Biochemist: A histidine sits among leucines and methionines on the surface of our target, a bacterial plasmid maintenance system killer protein. The target's sequence is: MQRVALGKLLMIDHAETINDLRMPPANHLEKLSQDRLGQYSIRINNQYRICFTIQNGNEFYDVEIVDYHRG

The starting design is an 82-residue minibinder: SRLRRLQRELERVADYYFDYTREHYPTFLKAARAVNAKAAQGGGKLNPQDRENQRIVRGWNAFDAEQSRKVDSLLAQIAALQ

Predicted structure:
């Protein structure tokens, strides 16, 4: 499980723009709203996503693994 | 036990996902950017490099979809045993 998250973090590390994270499509990159306005997320699995903010186009901050369990 | 076997299989899938991603993601990303750039130009004629980039992207997408399916299935099976 942690290794899948590490793989996703590796993708974030390689990203030069936010649009790089739309690839692969299974990342399901989302721009968040409401309580998480200004954040983005990519999918780890059906239960977890990685949430983060971006500065200067390619600096990722506030990286957090979030439980999006749907049951 | 069945739980222990499922947990070991999940670990193997997760390890493979990370190792494959570490090895191949940079190549995939470059190919994916090129495919997207070609599409943005209206497609046009595909040269051999365009076809290779499409092959690389398709190969990665298949890998990623299969591993994601395995992880989701194993997590569901483990949850059912708890």
């Amino acid at each position: 499980m942690q290794r899948v998250a590490l793989g996703k973090l590796l993708m974030i590390d390689h990203a030069e723009t936010i649009n790089d994270l739309r690839m692969p499509p299974a990342n399901h990159l989302e721009k968040l709203s409401q309580d998480r306005l200004g954040q983005y997320s990519i999918r780890i699995n059906n239960q977890y996503r990685i949430c983060f903010t971006i500065q200067n186009g390619n600096e990722f901050y506030d990286v957090e693994i979030v439980d999006y369990h749907r049951g | 036990s069945r739980l222990r076997r499922l947990q070991r299989e999940l670990e193997r899938v997760a390890d493979y996902y990370f190792d494959y991603t570490r090895e191949h993601y940079p190549t995939f990303l470059k190919a994916a950017r090129a495919v997207n750039a070609k599409a943005a130009q209206g497609g046009g004629k595909l040269n051999p490099q365009d076809r290779e980039n499409q092959r690389i992207v398709r190969g990665w997408n298949a890998f990623d979809a299969e591993q994601s399916r395995k992880v989701d299935s194993l997590l569901a099976q483990i949850a059912a045993l708890q």

How does it meet that surface?

Structural biologist: Every structure and binding effect I describe is computed, and none is measured at the bench. The histidine is target H14, and binder Y25, P26 and L29 gather around it. They belong to the binder's first helix, which runs past target R3, G7, L10 and M11 toward the acidic E16 and D20. The second helix reaches target M1, P24, R43, N45 and N46.

Biochemist: Let's call the best design so far the reference, and build and judge each variant against it. What does L81A do?

Structural biologist: It ranks about the same. Position 81 lies at the end of the binder's second helix, where neither leucine nor alanine keeps in contact with the target. The starting design remains the reference.

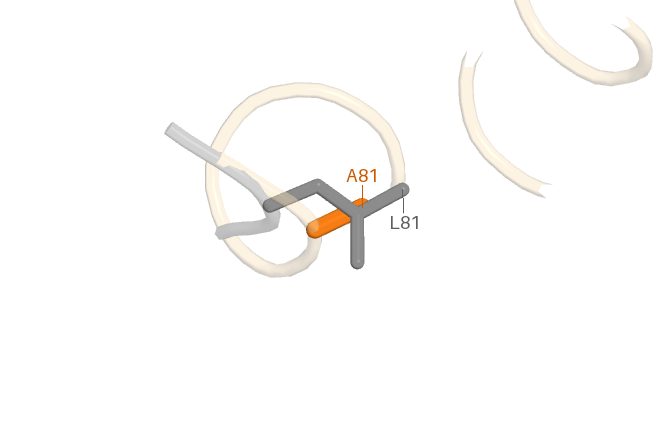
L81A, with the old side chain gray and the new one orange; target residues, blue in these close-ups, are too distant to appear here. Dashes in these pictures mark polar contacts in a single prediction; the discussion ignores those that don't recur across predictions.

Biochemist: What about F18L, in the first helix?

Structural biologist: That variant is predicted to bind more weakly. The phenylalanine rests against target R3, L6 and G7, whereas leucine misses G7. Glycine leaves an open spot on a helix, which a broad ring probably covers better. Elsewhere the binder gains contacts with target M1 and H14, but its Y17 stops packing against target K8 and its Y25 loses a hydrogen bond to the backbone of target M23.

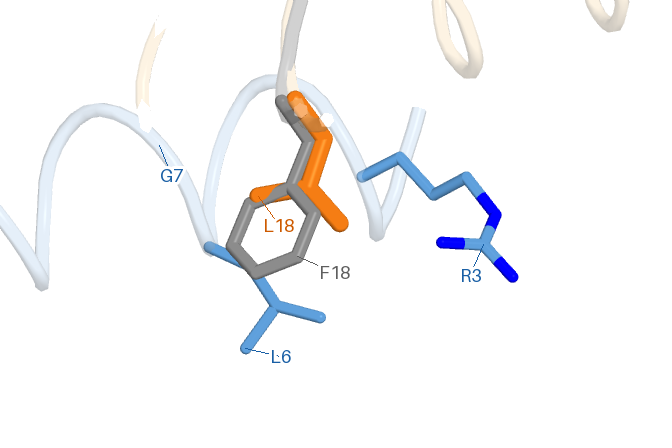
F18L beside target R3, L6 and G7.

Biochemist: And reversing a charge with R58E?

Structural biologist: Predicted binding is essentially unchanged. Neither side chain at this second-helix position settles against the target, so its charge seems to matter little.

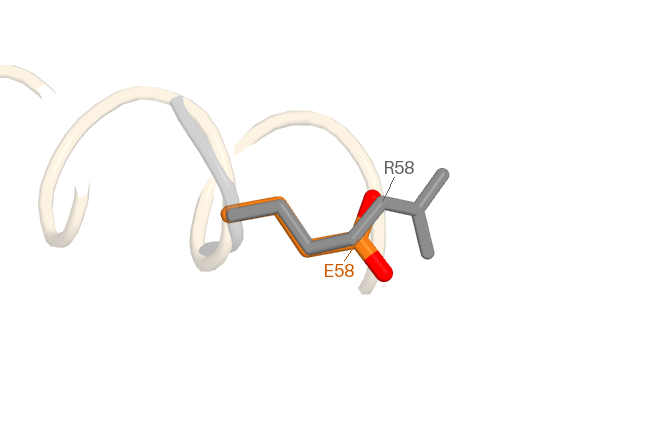
R58E, with no target residue near enough to show.

Biochemist: How does the same swap fare in the first helix, as R22E?

Structural biologist: It comes out level with the reference, so R22 stays. Both residues lie against target L10, presumably through the carbon stretch of the side chain, which either can supply. The hydrogen bond from binder Y25 to target M23 disappears, at no evident cost here.

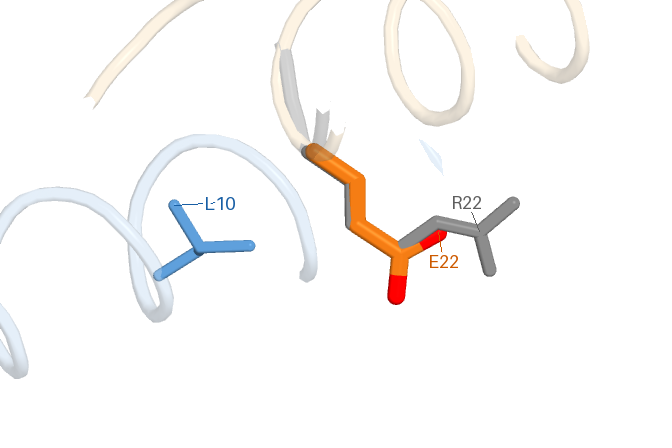
R22E next to target L10.

Biochemist: What happens with D15E?

Structural biologist: The ranking hardly moves, and the mutation is left behind. This first-helix aspartate forms a salt bridge with target R3, while the longer glutamate only grazes it. That suggests the bridge contributes little.

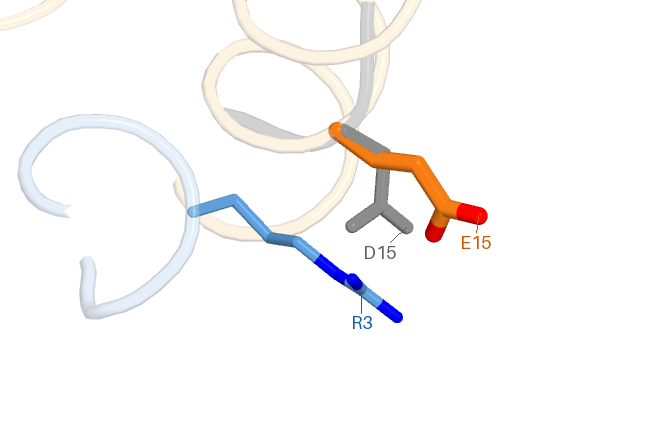
D15E alongside target R3.

Biochemist: And adding a hydroxyl with F28Y?

Structural biologist: This one is predicted to bind more tightly, and it becomes the reference. Either ring reaches from the first helix to M23 and P24 in a target loop. The new contact is on the binder's second helix, where N61 now meets target P25. Tyrosine may let the binder settle more fully against that stretch, though it shows no hydrogen bond of its own to the target.

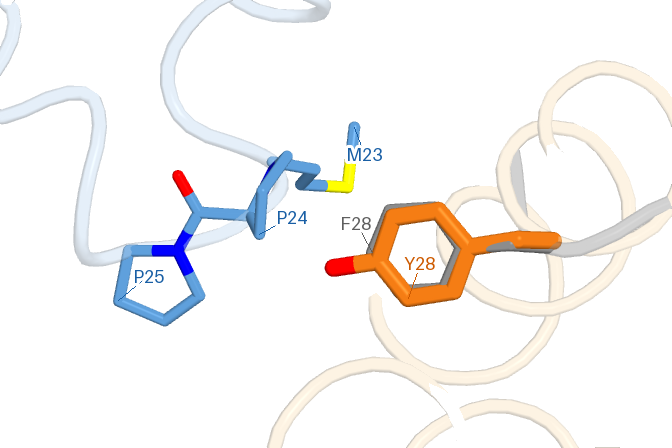
F28Y with target M23, P24 and P25.

Biochemist: With Y28 carried forward, what does R33L do?

Structural biologist: It ranks worse. The first-helix arginine lies along target E16 and forms salt bridges with E16 and D20; leucine merely brushes D20. Binder W60 picks up target M11, but binder L29, N61 and D64 lose target H14, P25 and P24, respectively. The likely problem is that an acidic patch has lost its positive partner.

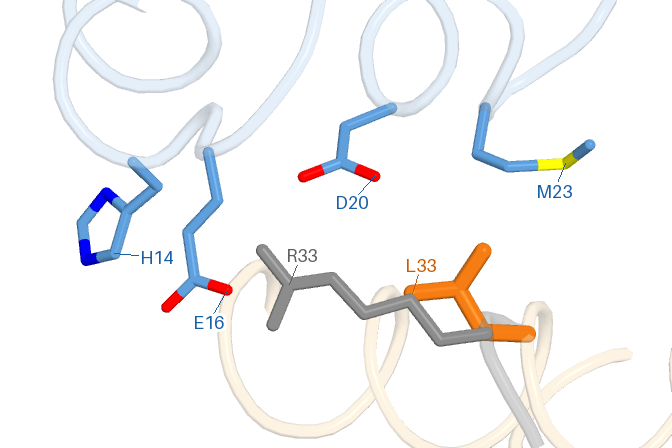
R33L among target H14, E16, D20 and M23.

Biochemist: What comes of A14Q?

Structural biologist: The variant is expected to bind more weakly. Alanine, in the first helix, only skims target M1, R3 and V4, while glutamine packs against Q2 and V4. Those contacts don't explain the decline. Perhaps a longer polar side chain is costly to fit there.

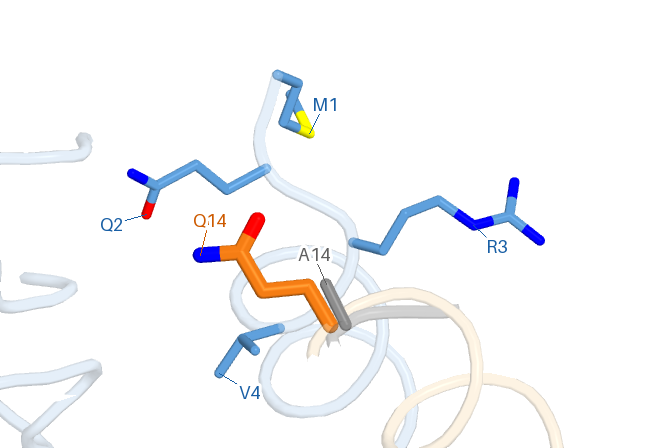
A14Q near target M1, Q2, R3 and V4.

Biochemist: How about N61F, in the second helix?

Structural biologist: It ranks worse than the reference. Asparagine touches target P25, and phenylalanine spreads across M23, P24 and P25. Binder Y28 gains a hydrogen bond to the target M23 backbone as binder Y25 loses its own, and packing is lost between binder A32 and target M23, and between binder Y17 and target K8. I infer that the ring makes room for itself by disturbing the first helix's fit.

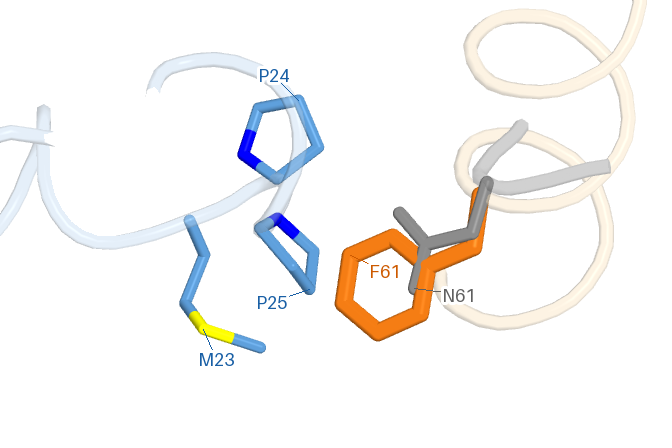
N61F beside target M23, P24 and P25.

Biochemist: What is the prediction for Y25R?

Structural biologist: With arginine there, the design is predicted to bind more weakly. The tyrosine, midway along the first helix, covers target L10, M11 and H14 and hydrogen-bonds to the M23 backbone. Arginine keeps M11 and that bond and adds a bond to the D20 backbone, but gives up L10 and H14. Binder A14 also gains target R3, while binder N61 leaves target P25. Extra polar bonding apparently cannot replace the ring's packing.

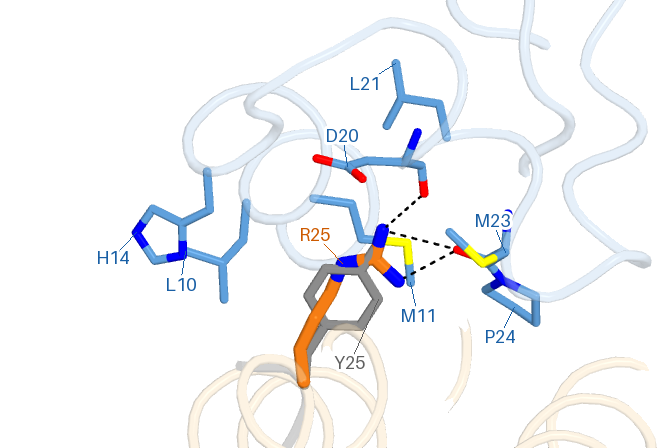
Y25R amid target residues including L10, M11, H14, D20 and M23.

Biochemist: And L10V, at the binder's own L10?

Structural biologist: There is no real change in rank, so the reference stands. This first-helix leucine has only a glancing contact with target M1, and valine has no lasting contact, so there was probably little to lose.

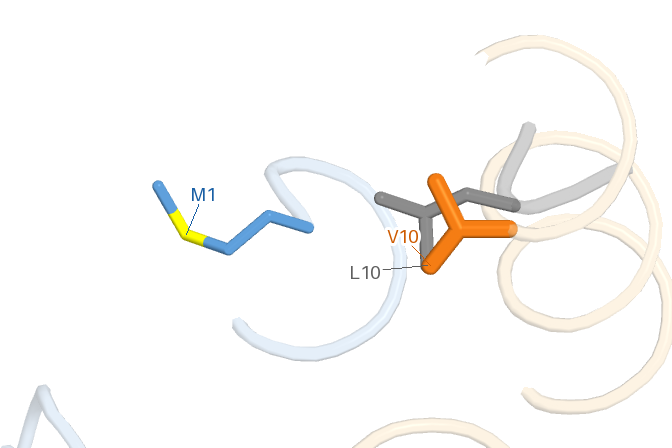
Binder mutation L10V near target M1.

Biochemist: What does L29T do?

Structural biologist: It ranks far worse. Leucine reaches from the first helix to target H14 and D20, whereas threonine makes no sustained contact, and binder N61 comes away from target P25. Threonine is shorter, more polar and less suited to a helix, so it plausibly leaves a gap beside the histidine.

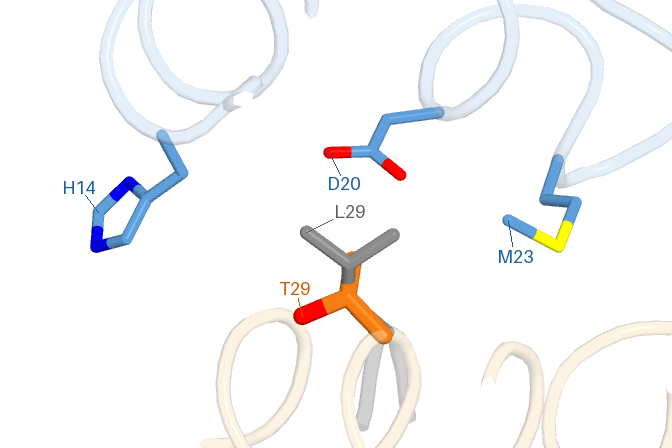
L29T with target H14, D20 and M23.

Biochemist: And removing a binder side chain with L10G?

Structural biologist: Predicted binding stays about the same, and leucine is retained. Glycine also just skims target M1, while binder A14, V71 and L74 now close against that methionine. They may be making up for the missing side chain.

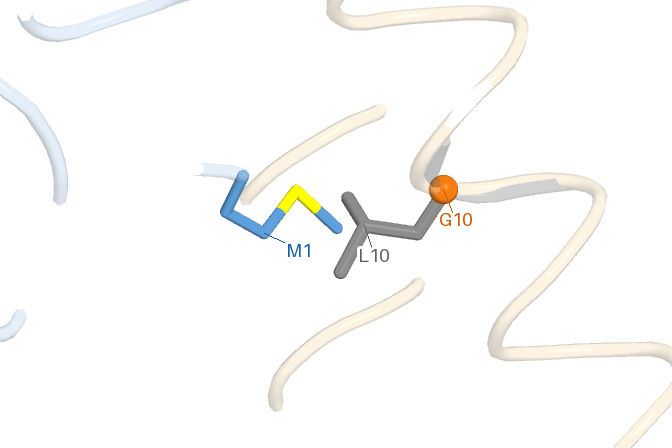
Binder mutation L10G beside target M1.

Biochemist: How does F63W fare?

Structural biologist: It ranks better and becomes the reference, which now carries Y28 and W63. Neither ring at this second-helix position holds a contact with the target, so the contacts offer no explanation. Tryptophan might support the binder's own fold, but that is conjecture.

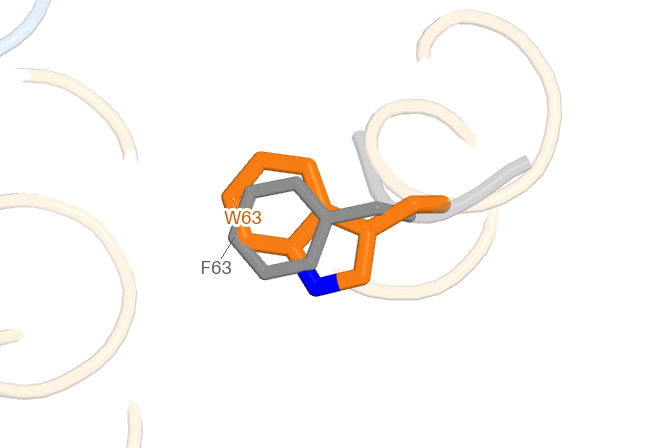
F63W, with no target residue within drawing range.

Biochemist: On that background, what about N61Y?

Structural biologist: It is predicted to bind far more weakly. Like phenylalanine, tyrosine extends the contact from target P25 to M23 and P24, and again binder Y25 loses its hydrogen bond to the target backbone. Since R22E loses that bond harmlessly, I suspect the real trouble is a bulky ring crowding this part of the target.

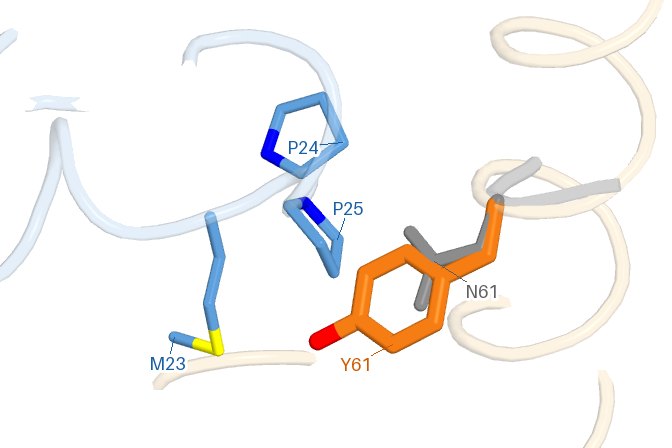
N61Y next to target M23, P24 and P25.

Biochemist: And T21H?

Structural biologist: That mutation ranks far worse. The first-helix threonine sits against target G7. Histidine keeps that contact, hydrogen-bonds to the G7 backbone and reaches target L10 and M11. However, binder Y17 loses its packing and hydrogen bond with target K8, and binder Y25 loses target L10. The larger side chain probably wedges apart closely fitted helices.

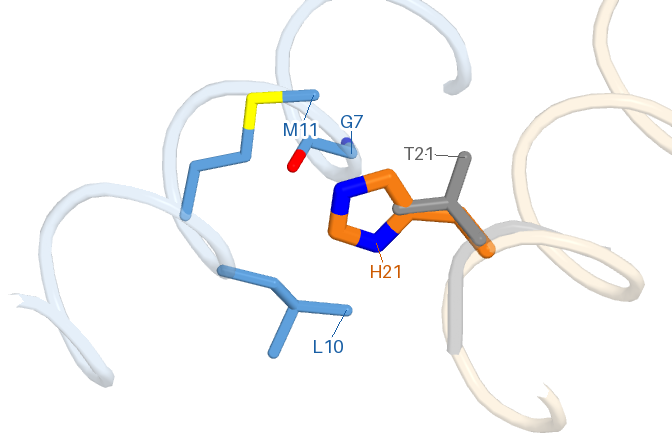
T21H facing target G7, L10 and M11.

Biochemist: Which design is best overall?

Structural biologist: The one carrying F28Y and F63W. It ranks far better than the start, and its interface is predicted with confidence. Its sequence is: SRLRRLQRELERVADYYFDYTREHYPTYLKAARAVNAKAAQGGGKLNPQDRENQRIVRGWNAWDAEQSRKVDSLLAQIAALQ

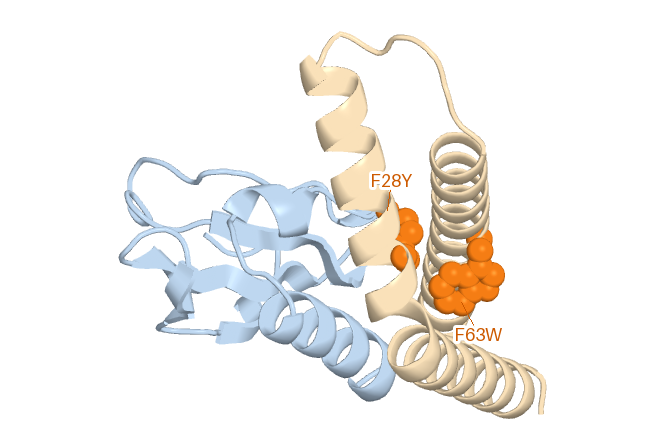
The whole final complex, with the target pale blue, the binder pale orange and the side chains from F28Y and F63W as orange spheres.

Biochemist: So what does this target want from a binder?

Structural biologist: The predictions favor a first helix with well-fitted nonpolar and aromatic side chains: phenylalanine at 18 by target R3 and L6, tyrosine at 25 over L10, M11 and H14, tyrosine at 28 on M23 and P24, and leucine at 29 against H14 and D20. They also favor arginine at 33, facing target E16 and D20, and tryptophan at 63, away from the interface. Binder Y17, W60, D72 and L75 contact the target too, but no variant tests them, while binder positions 10, 15, 22, 58 and 81 tolerate the mutations tried.

The predictions argue against trimming the packing residues, removing the positive charge at 33, or enlarging binder A14, T21 and N61. At those compact positions, the bigger side chains touch more of the target, yet each is predicted to bind more weakly.